# Antibody Fv design against an Endozoicomonas oxidative damage protection protein

Target sequence (unprefixed residues): MTRMVHCVRLKKEAEGLMVPPLPGPKGQWVFENVSQEAWTEWQIHQTRLINEKHLNLMQPEARQYLTEQMDKYFKGEAVDAADGYVPETK

Starting Fv (heavy chain H:, light chain L:, each numbered sequentially): VH: QVQLTESGPGLVAPSQSLSITCTVSGFSSPADPDHWVRQPPGKGLEWLVVIEYDGDASYNSALKSRLSISKDNSKSQVFLKMNSLQTDDTAMYYCARLSALQYWGQGTTLTVSS VL: DIELTQSPATLSVTPGDSVSLSCRASQSVRFFLHWYQQKSHESPRLLIKYADTLESGIPSRFSGSGSGTDFTLSINSVETEDFGMYFCQQSYDDVSTFGGGTKLEIK

Structure prediction before any mutation:
């Protein structure tokens, strides 16, 4: 059967990740508290933030910014928009 | 329901080594981390170590040179070893599971005395 | 290592009182802060995880708040079964730590 977690972002039981996606306590927290759906949405948004804001991940300020945005995302708070993103419509 | 059960020697002489085992039963992800925590009589909680599903471990900084942790996933067992025991290592030793320690064993008492 | 300082060391209250327990971290732990209750001769019990999330099965009179370095456990209308020790723990760093504890006792 599929591994289920209570997803802090979705506020419901949802399919979880199979293994921690990052090393250490941060990855373990995601594994225990974040669904695969919510993690995928964050990964997409993080990539857009990096690209649209031209973040240099060698700089600690950029890493701190992404950490703050991740915390907002999973606590259900508003996150910064990525410039130029237009949701695909069908 | 997840259950944790510690087993250990109870009484050990100074300078010897401690080996204690935590047996995990019930529904739990094999990827959940396991911790050891101790509590000297009448004192607070002291975190000792975590082992992750892949065998990666992080140790209490003051005790790192004397601690090692390992696991046998096929037997659902986690092992703590502590070398060079002293009388101030006398404590209740708990295993616990998850990052926020949701599951605790009943503990096993270690007395270090000659 | 990240030091957690709990205050007060002892808190004497009458059942029905509402109380707040403090945990202060020596550096930011973001929201990776957890609260435990321990009664005499028992294993610790998780109350609040990740600063503000009530663990399943814990009475709603318990709540947590705070982020970064300053955290509070609140008990609304203390009941007789609530007396005992309370510990905070950070899991932000690879090396986790506990606070020294607060004893909640009957006045």
């Amino acid at each position: 059967m599929t591994r289920m977690v209570h997803c802090v972002r979705l506020k419901k039981e949802a399919e979880g990740l199979m293994v921690p996606p990052l090393p250490g306590p941060k990855g373990q927290w995601v594994f225990e508290n974040v669904s695969q759906e919510a993690w995928t949405e964050w990964q997409i948004h993080q990539t857009r933030l990096i690209n649209e804001k031209h973040l240099n991940l060698m700089q600690p300020e950029a890493r701190q910014y992404l950490t703050e945005q991740m915390d907002k995302y999973f606590k259900g708070e508003a996150v910064d928009a990525a410039d130029g993103y237009v949701p695909e419509t069908k | 329901q997840v259950q944790l059960t510690e087993s250990g020697p109870g009484l050990v002489a100074p300078s010897q080594s401690l080996s204690i085992t935590c047996t995990v039963s019930g529904f739990s992800s094999p990827a959940d981390p396991d911790h050891w925590v101790r509590q000297p009589p009448g004192k607070g909680l002291e975190w000792l170590v975590v082992i992750e599903y892949d065998g990666d471990a992080s140790y209490n900084s003051a005790l790192k040179s004397r601690l090692s942790i390992s696991k046998d996933n096929s037997k659902s067992q986690v092992f703590l070893k502590m070398n060079s025991l002293q009388t101030d290592d006398t404590a209740m030793y708990y295993c616990a599971r998850l990052s926020a320690l949701q599951y605790w064993g009943q503990g096993t008492t270690l007395t270090v005395s000659s | 290592d990240i030091e957690l300082t709990q205050s007060p060391a002892t808190l004497s209250v009458t059942p029905g009182d509402s109380v707040s327990l403090s945990c202060r971290a020596s550096q930011s732990v973001r929201f990776f802060l957890h609260w435990y209750q321990q009664k005499s001769h028992e294993s610790p019990r998780l109350l609040i995880k990740y600063a503000d999330t009530l663990e399943s099965g814990i009475p709603s009179r318990f709540s947590g708040s705070g982020s970064g370095t300053d955290f509070t456990l609140s008990i609304n209308s203390v009941e007789t079964e609530d007396f005992g020790m309370y510990f905070c723990q950070q899991s932000y760093d690879d090396v986790s730590t506990f606070g020294g504890g607060t004893k909640l006792e009957i006045k």

All structures and binding effects here were predicted by a model, and none was measured experimentally.

## 1. L:Y50->L + L:Y92->H

L:Y50 in CDR-L2 lay against W29 and hydrogen-bonded to E32, while L:Y92 in CDR-L3 grazed P25. Per the model, the pair probably boosted affinity greatly, and it became the working design.

L:L50 met N33 and made a backbone hydrogen bond with K75, while L:H92 still only grazed P25. Framework L:K49 gained a hydrogen bond to N33, and L:F32 left K26. The smaller leucine may have let CDR-L2 settle closer, though neither mutation was tested alone.

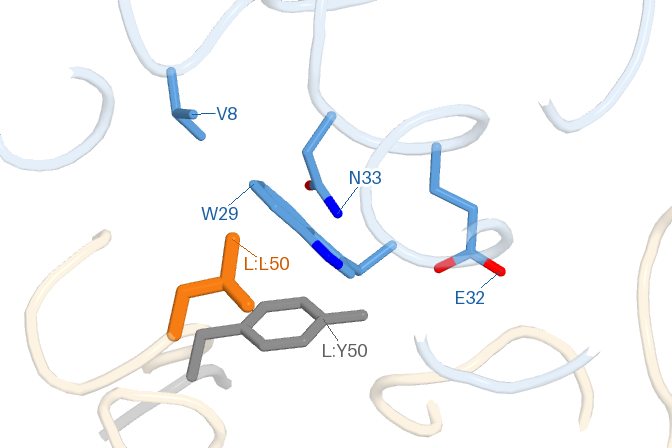
L:Y50->L with V8, W29, E32 and N33; close-ups show old side chains gray, new ones orange and target residues blue. The close-ups each come from a single predicted structure, whose polar contacts are dashed; the text follows the consensus of the predictions, so the two can differ.

## 2. H:P33->D + L:F32->L

H:P33 in CDR-H1 rested on Q28, and L:F32 in CDR-L1 on W29. The predicted outcome was a large loss of binding.

The model could not place the variant reliably. Losing the ring beside W29 or adding a charge beside Q28 could have been responsible.

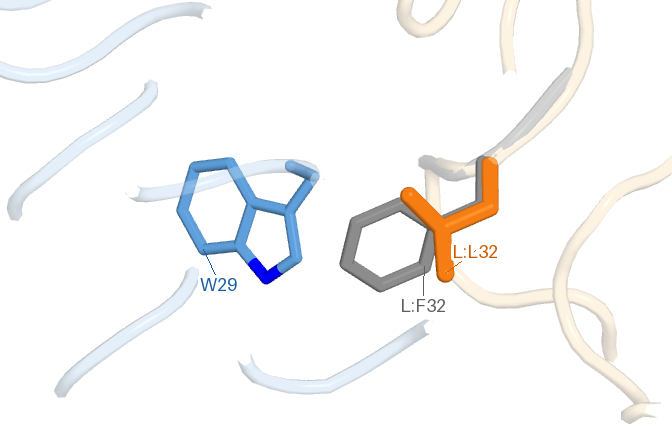
L:F32->L with W29, overlaid on the earlier pose.

## 3. H:L98->P + L:F32->Y

H:L98 in CDR-H3 contacted E32, and L:F32 contacted W29. On evaluation, this variant was predicted to bind far more weakly than the working design.

No dependable complex emerged. Proline may have distorted CDR-H3, but the added tyrosine hydroxyl could also have contributed.

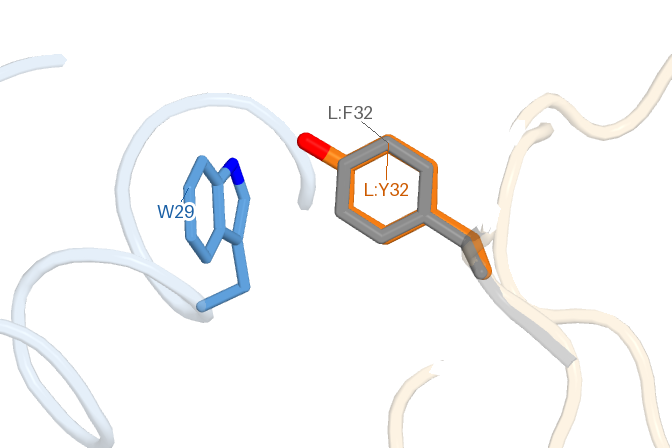
L:F32->Y with W29, overlaid on the earlier pose.

## 4. L:A51->V + L:D52->L

In CDR-L2, L:A51 brushed K75 and L:D52 formed a salt bridge with it. Given these mutations, the model expected sharply diminished binding.

The binding position was uncertain. Leucine cannot pair with lysine's charge, and valine may have crowded the loop.

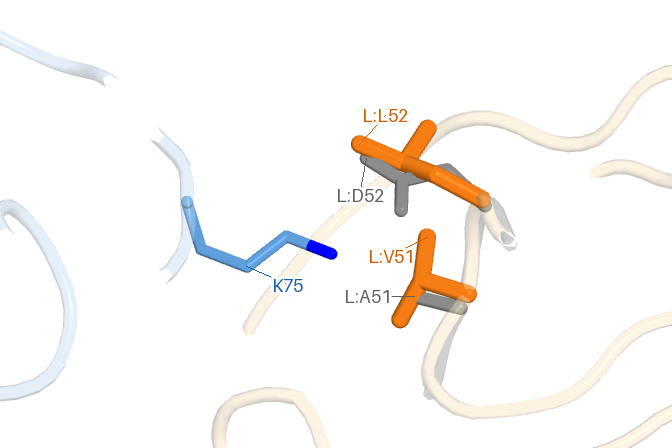
L:A51->V + L:D52->L with K75, overlaid on the earlier pose.

## 5. H:D32->Y

H:D32 in CDR-H1 made only glancing contact with Q28 and F31. The variant's complex was predicted to be tighter, and it became the working design.

H:Y32 hydrogen-bonded to R3 and lay against F31 and E32. The ring probably filled space that aspartate could not, while removing a negative charge near E32.

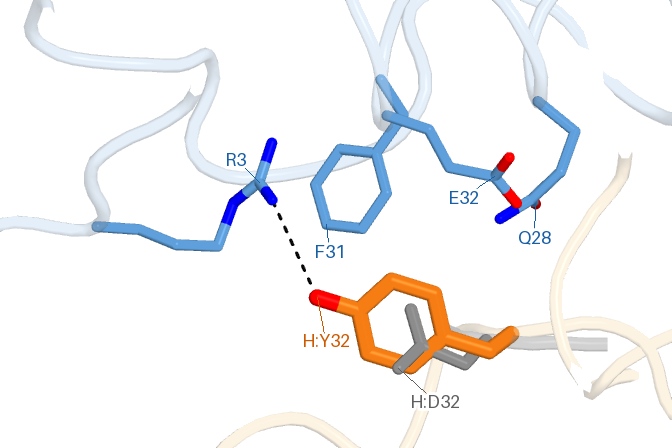
H:D32->Y with R3, Q28, F31 and E32.

## 6. H:P33->N + L:R30->K

H:P33 rested on Q28, while L:R30 in CDR-L1 lay along T67 and formed a salt bridge with D71. The predicted binding verdict was much worse.

H:N33 kept Q28, and L:K30 kept the bridge but lost T67. L:D94 gained contact with P25, while H:Y32 lost E32. Arginine's broader tip may have suited the target helix better, or asparagine may have shifted CDR-H1.

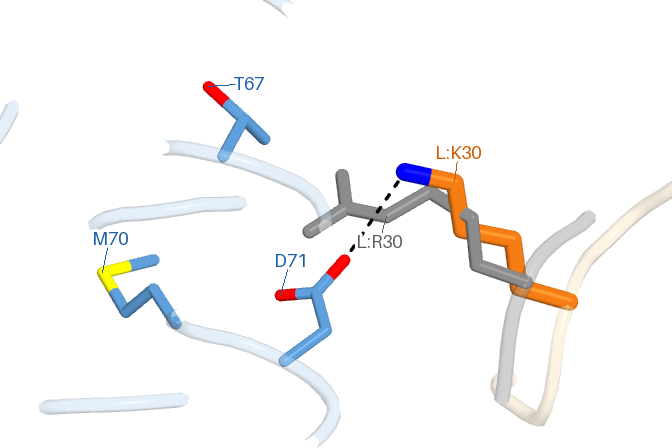
L:R30->K with T67, M70 and D71.

## 7. H:Y32->A + H:L98->P

H:Y32 engaged R3, F31 and E32, and H:L98 also touched E32. Per the model, this pair probably lowered affinity severely.

The variant could not be positioned with confidence. Alanine removed the useful ring, and proline may again have disturbed CDR-H3.

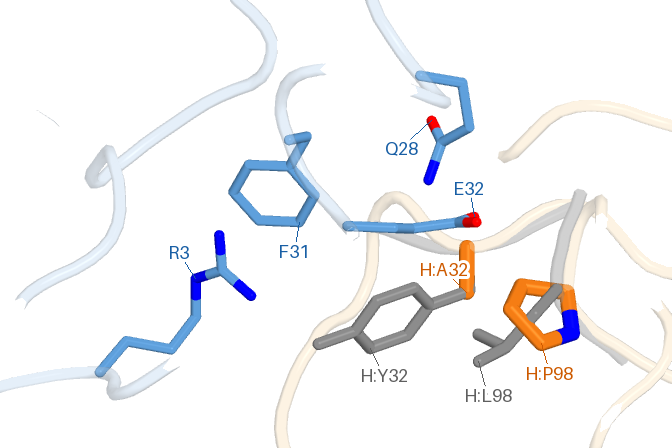
H:Y32->A + H:L98->P with R3, Q28, F31 and E32, overlaid on the earlier pose.

## 8. L:R30->T + L:F32->Y

L:R30 engaged T67 and D71, and L:F32 leaned on W29. The computed outcome was a large loss of binding.

L:T30 scarcely reached D71. L:Y32 kept W29, settled against D71 and hydrogen-bonded to K26 and D71, while L:L50 gained W29. These additions apparently could not replace the arginine's contacts, although the tyrosine may have carried its own cost.

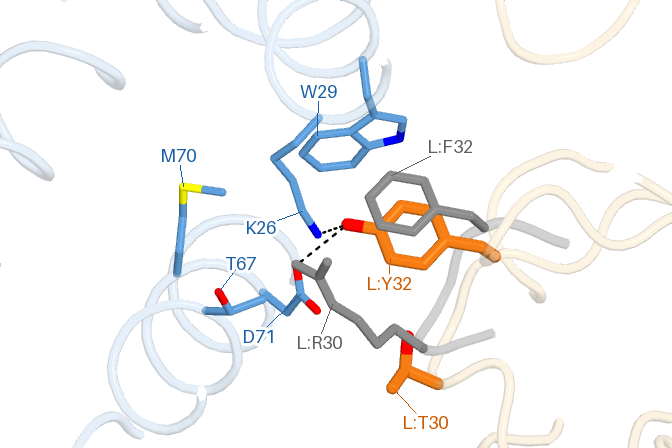
L:R30->T + L:F32->Y with K26, W29, T67, M70 and D71.

## 9. L:F31->Y + L:D52->R

L:F31 in CDR-L1 sat among W29, D71 and K75, and L:D52 paired with K75. Once evaluated, the variant was expected to bind far more weakly than the working design.

The model found no reliable arrangement. Arginine probably turned attraction to K75 into repulsion, and the tyrosine's effect could not be separated from that.

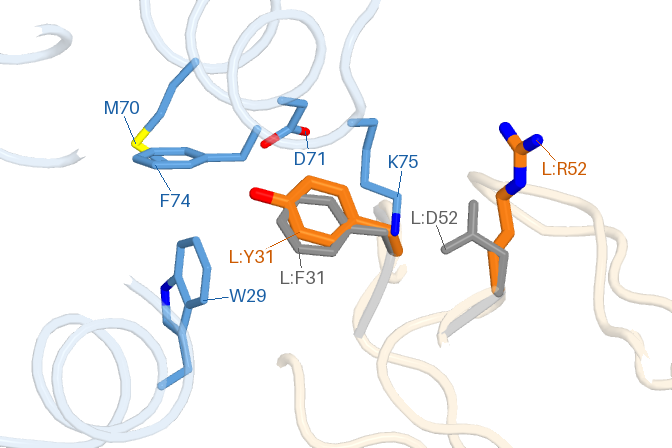
L:F31->Y + L:D52->R with W29, D71 and K75, overlaid on the earlier pose.

## 10. H:Y32->D + L:S91->A

H:Y32 spanned R3, F31 and E32, whereas L:S91 in CDR-L3 had no consistent target contact. Given both changes, the model expected greatly diminished binding.

H:D32 only skimmed Q28, and L:A91 only skimmed P25. Undoing variant 5 probably explained at least part of the loss.

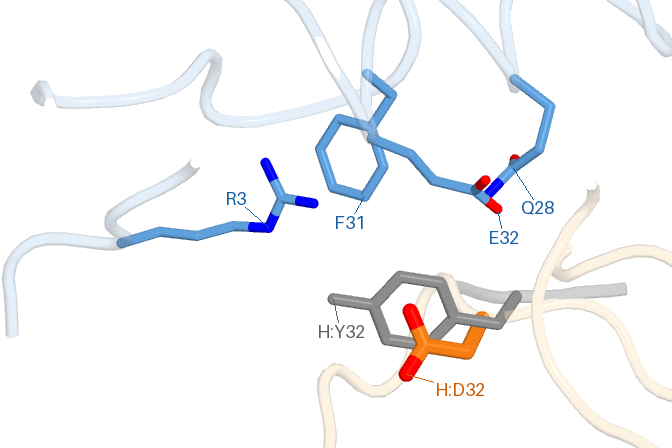
H:Y32->D with R3, Q28, F31 and E32.

## 11. H:P33->A + H:L98->F

H:P33 contacted Q28, and H:L98 contacted E32. The modelled complex bound more tightly, and this variant became the working design.

H:A33 stayed against Q28 and added a backbone hydrogen bond to it, plausibly because alanine has the amide hydrogen that proline lacks. H:F98 presented a broader surface to E32. Either mutation could have supplied the gain.

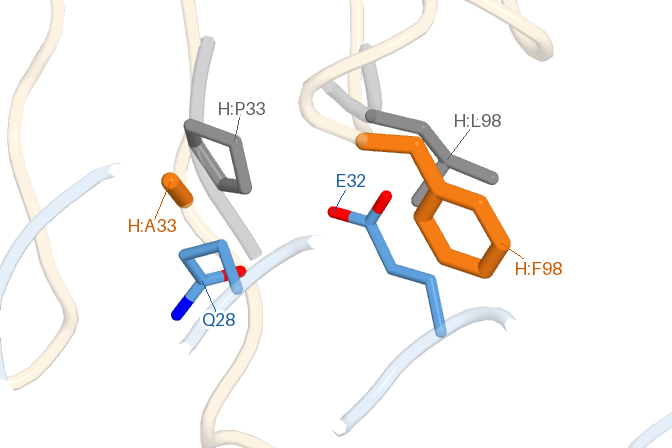
H:P33->A + H:L98->F with Q28 and E32.

## 12. L:F31->L

L:F31 touched W29, D71 and K75. With leucine there, the computed binding verdict was far worse.

L:L31 retained D71 and K75 but lost W29. This suggested that reaching the tryptophan took a flat aromatic ring and that hydrophobicity alone was insufficient.

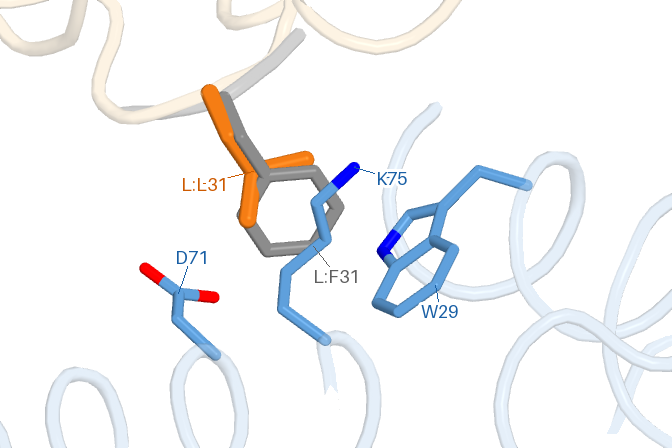
L:F31->L with W29, D71 and K75.

## 13. H:E52->Q + H:S99->A

H:E52 in CDR-H2 hydrogen-bonded to the G24 backbone, and H:S99 in CDR-H3 bonded to E32 through both backbone and side chain. Per the model, the pair probably lowered affinity.

H:Q52 touched G24 without bonding, and H:A99 kept only the backbone bond. Either missing hydrogen bond could have accounted for the decline.

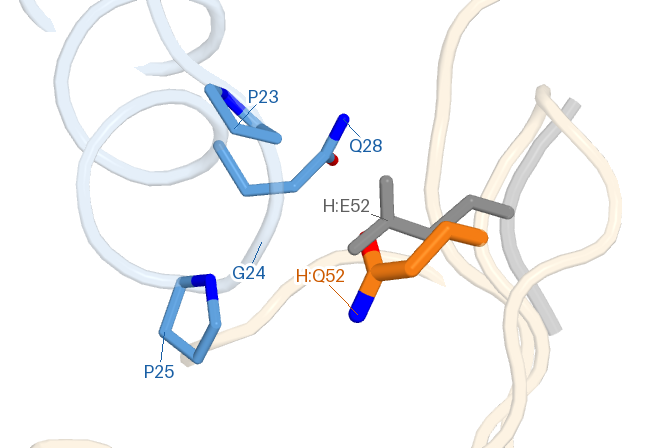
H:E52->Q with P23, G24, P25 and Q28.

## 14. H:S29->K

H:S29 in CDR-H1 lightly touched R3, M18 and F31. The predicted outcome was a loss of binding.

H:K29 made no lasting target contact. Repulsion from R3 was possible, but such faint contacts did not establish a cause.

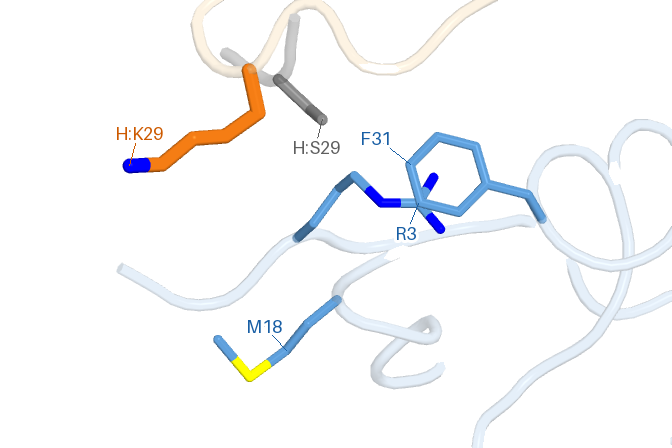
H:S29->K with R3, M18 and F31.

## 15. H:Y32->D + L:L50->Y

H:Y32 engaged R3, F31 and E32, while L:L50 met N33 and made a backbone bond with K75. This variant was evaluated as likely to bind far more weakly than the working design.

H:D32 only brushed R3, Q28 and F31, and L:Y50 returned to W29. The H:A33 bond to Q28 and the L:K49 bond to N33 disappeared, although H:Y53 gained V19 and P20. The two reversions seemed to loosen both chains' hold.

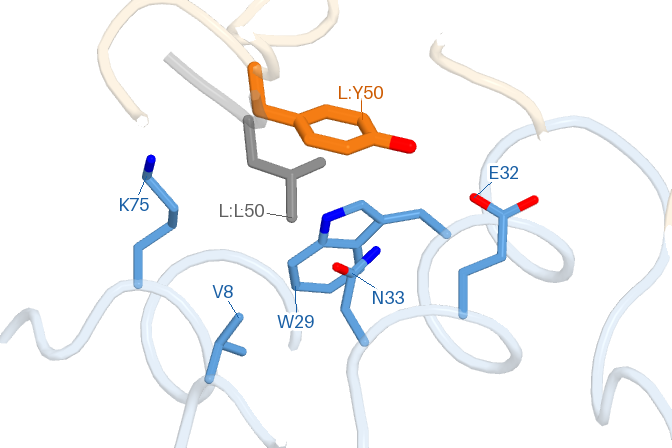
L:L50->Y with V8, W29, E32, N33 and K75.

## 16. H:Y32->D + H:A33->L

H:Y32 contacted R3, F31 and E32, and H:A33 held Q28 through contact and a backbone bond. Given these mutations, the model expected much diminished binding.

H:D32 hardly reached Q28, and H:L33 touched it without the bond. Losing the tyrosine probably mattered, and leucine's bulk may have added to the cost.

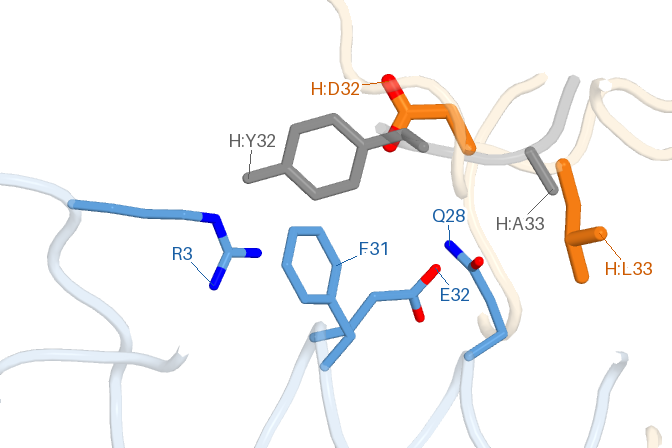
H:Y32->D + H:A33->L with R3, Q28, F31 and E32.

## 17. L:F31->I

L:F31 lay between W29, D71 and K75. The complex with isoleucine was predicted to be far less tight than with the working design.

Like leucine, L:I31 kept D71 and K75 but missed W29, strengthening the inference that the ring mattered.

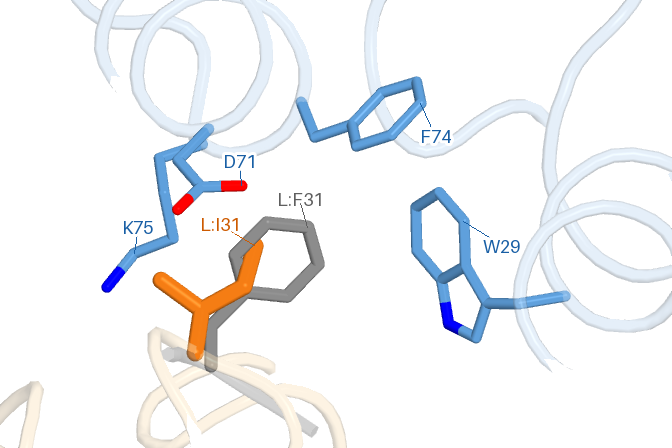
L:F31->I with W29, D71, F74 and K75.

## 18. H:A33->R

H:A33 sat against Q28 and made a backbone hydrogen bond to it. With arginine there, the modelled binding verdict was worse.

H:R33 touched P25 and Q28 but lost the bond. Its long side chain may have pushed the backbone out of position.

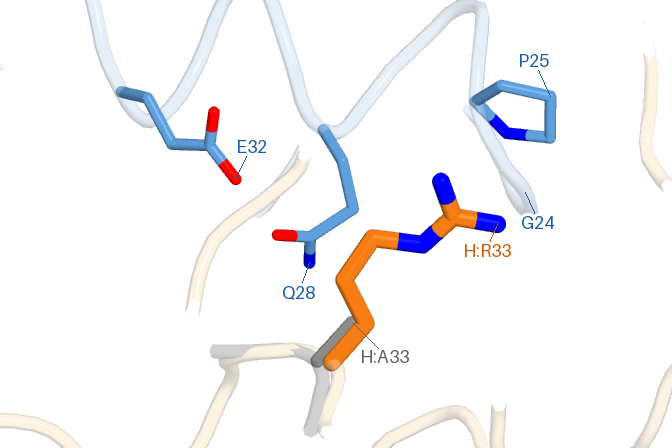
H:A33->R with G24, P25, Q28 and E32.

## The final design and what the target wants

Variant 11 was the best overall, carrying H:D32->Y + H:P33->A + H:L98->F + L:Y50->L + L:Y92->H. It was predicted to bind far better than the start, with a confidently modelled interface.

Final sequence: VH: QVQLTESGPGLVAPSQSLSITCTVSGFSSPAYADHWVRQPPGKGLEWLVVIEYDGDASYNSALKSRLSISKDNSKSQVFLKMNSLQTDDTAMYYCARFSALQYWGQGTTLTVSS VL: DIELTQSPATLSVTPGDSVSLSCRASQSVRFFLHWYQQKSHESPRLLIKLADTLESGIPSRFSGSGSGTDFTLSINSVETEDFGMYFCQQSHDDVSTFGGGTKLEIK

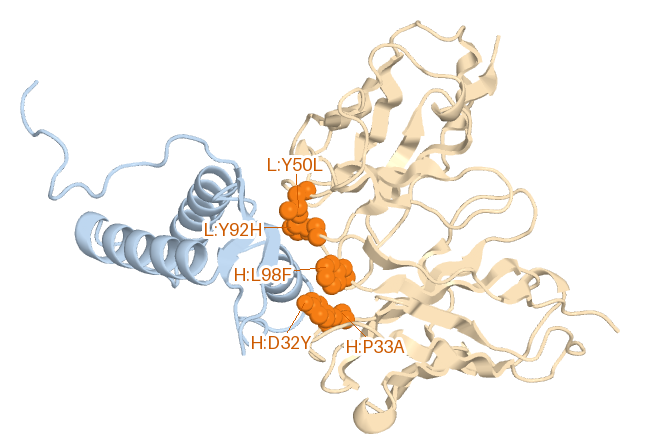
The whole final complex, with the target pale blue, the binder pale orange and side chains that differ from the start as orange spheres.

The predictions favored a grip on the helical stretch from Q28 to N33 and on the helical residues T67, D71 and K75. Single mutations gave the clearest support, pointing to phenylalanine at L:31 against W29, tyrosine at H:32 reaching R3, F31 and E32, and a small H:A33 with its backbone bonded to Q28.

Paired mutations gave less certain support for complementary charges, with L:R30 facing D71 and L:D52 facing K75, and for hydrogen bonds from H:E52 to G24 and H:S99 to E32. They also favored hydrophobic side chains at L:F32 by W29, H:F98 by E32 and L:L50 by N33.

The predictions argued against leucine or isoleucine at L:31, aspartate at H:32, arginine at H:33 and lysine at H:29. More tentatively, they disfavored proline at H:98 and any loss of either salt bridge.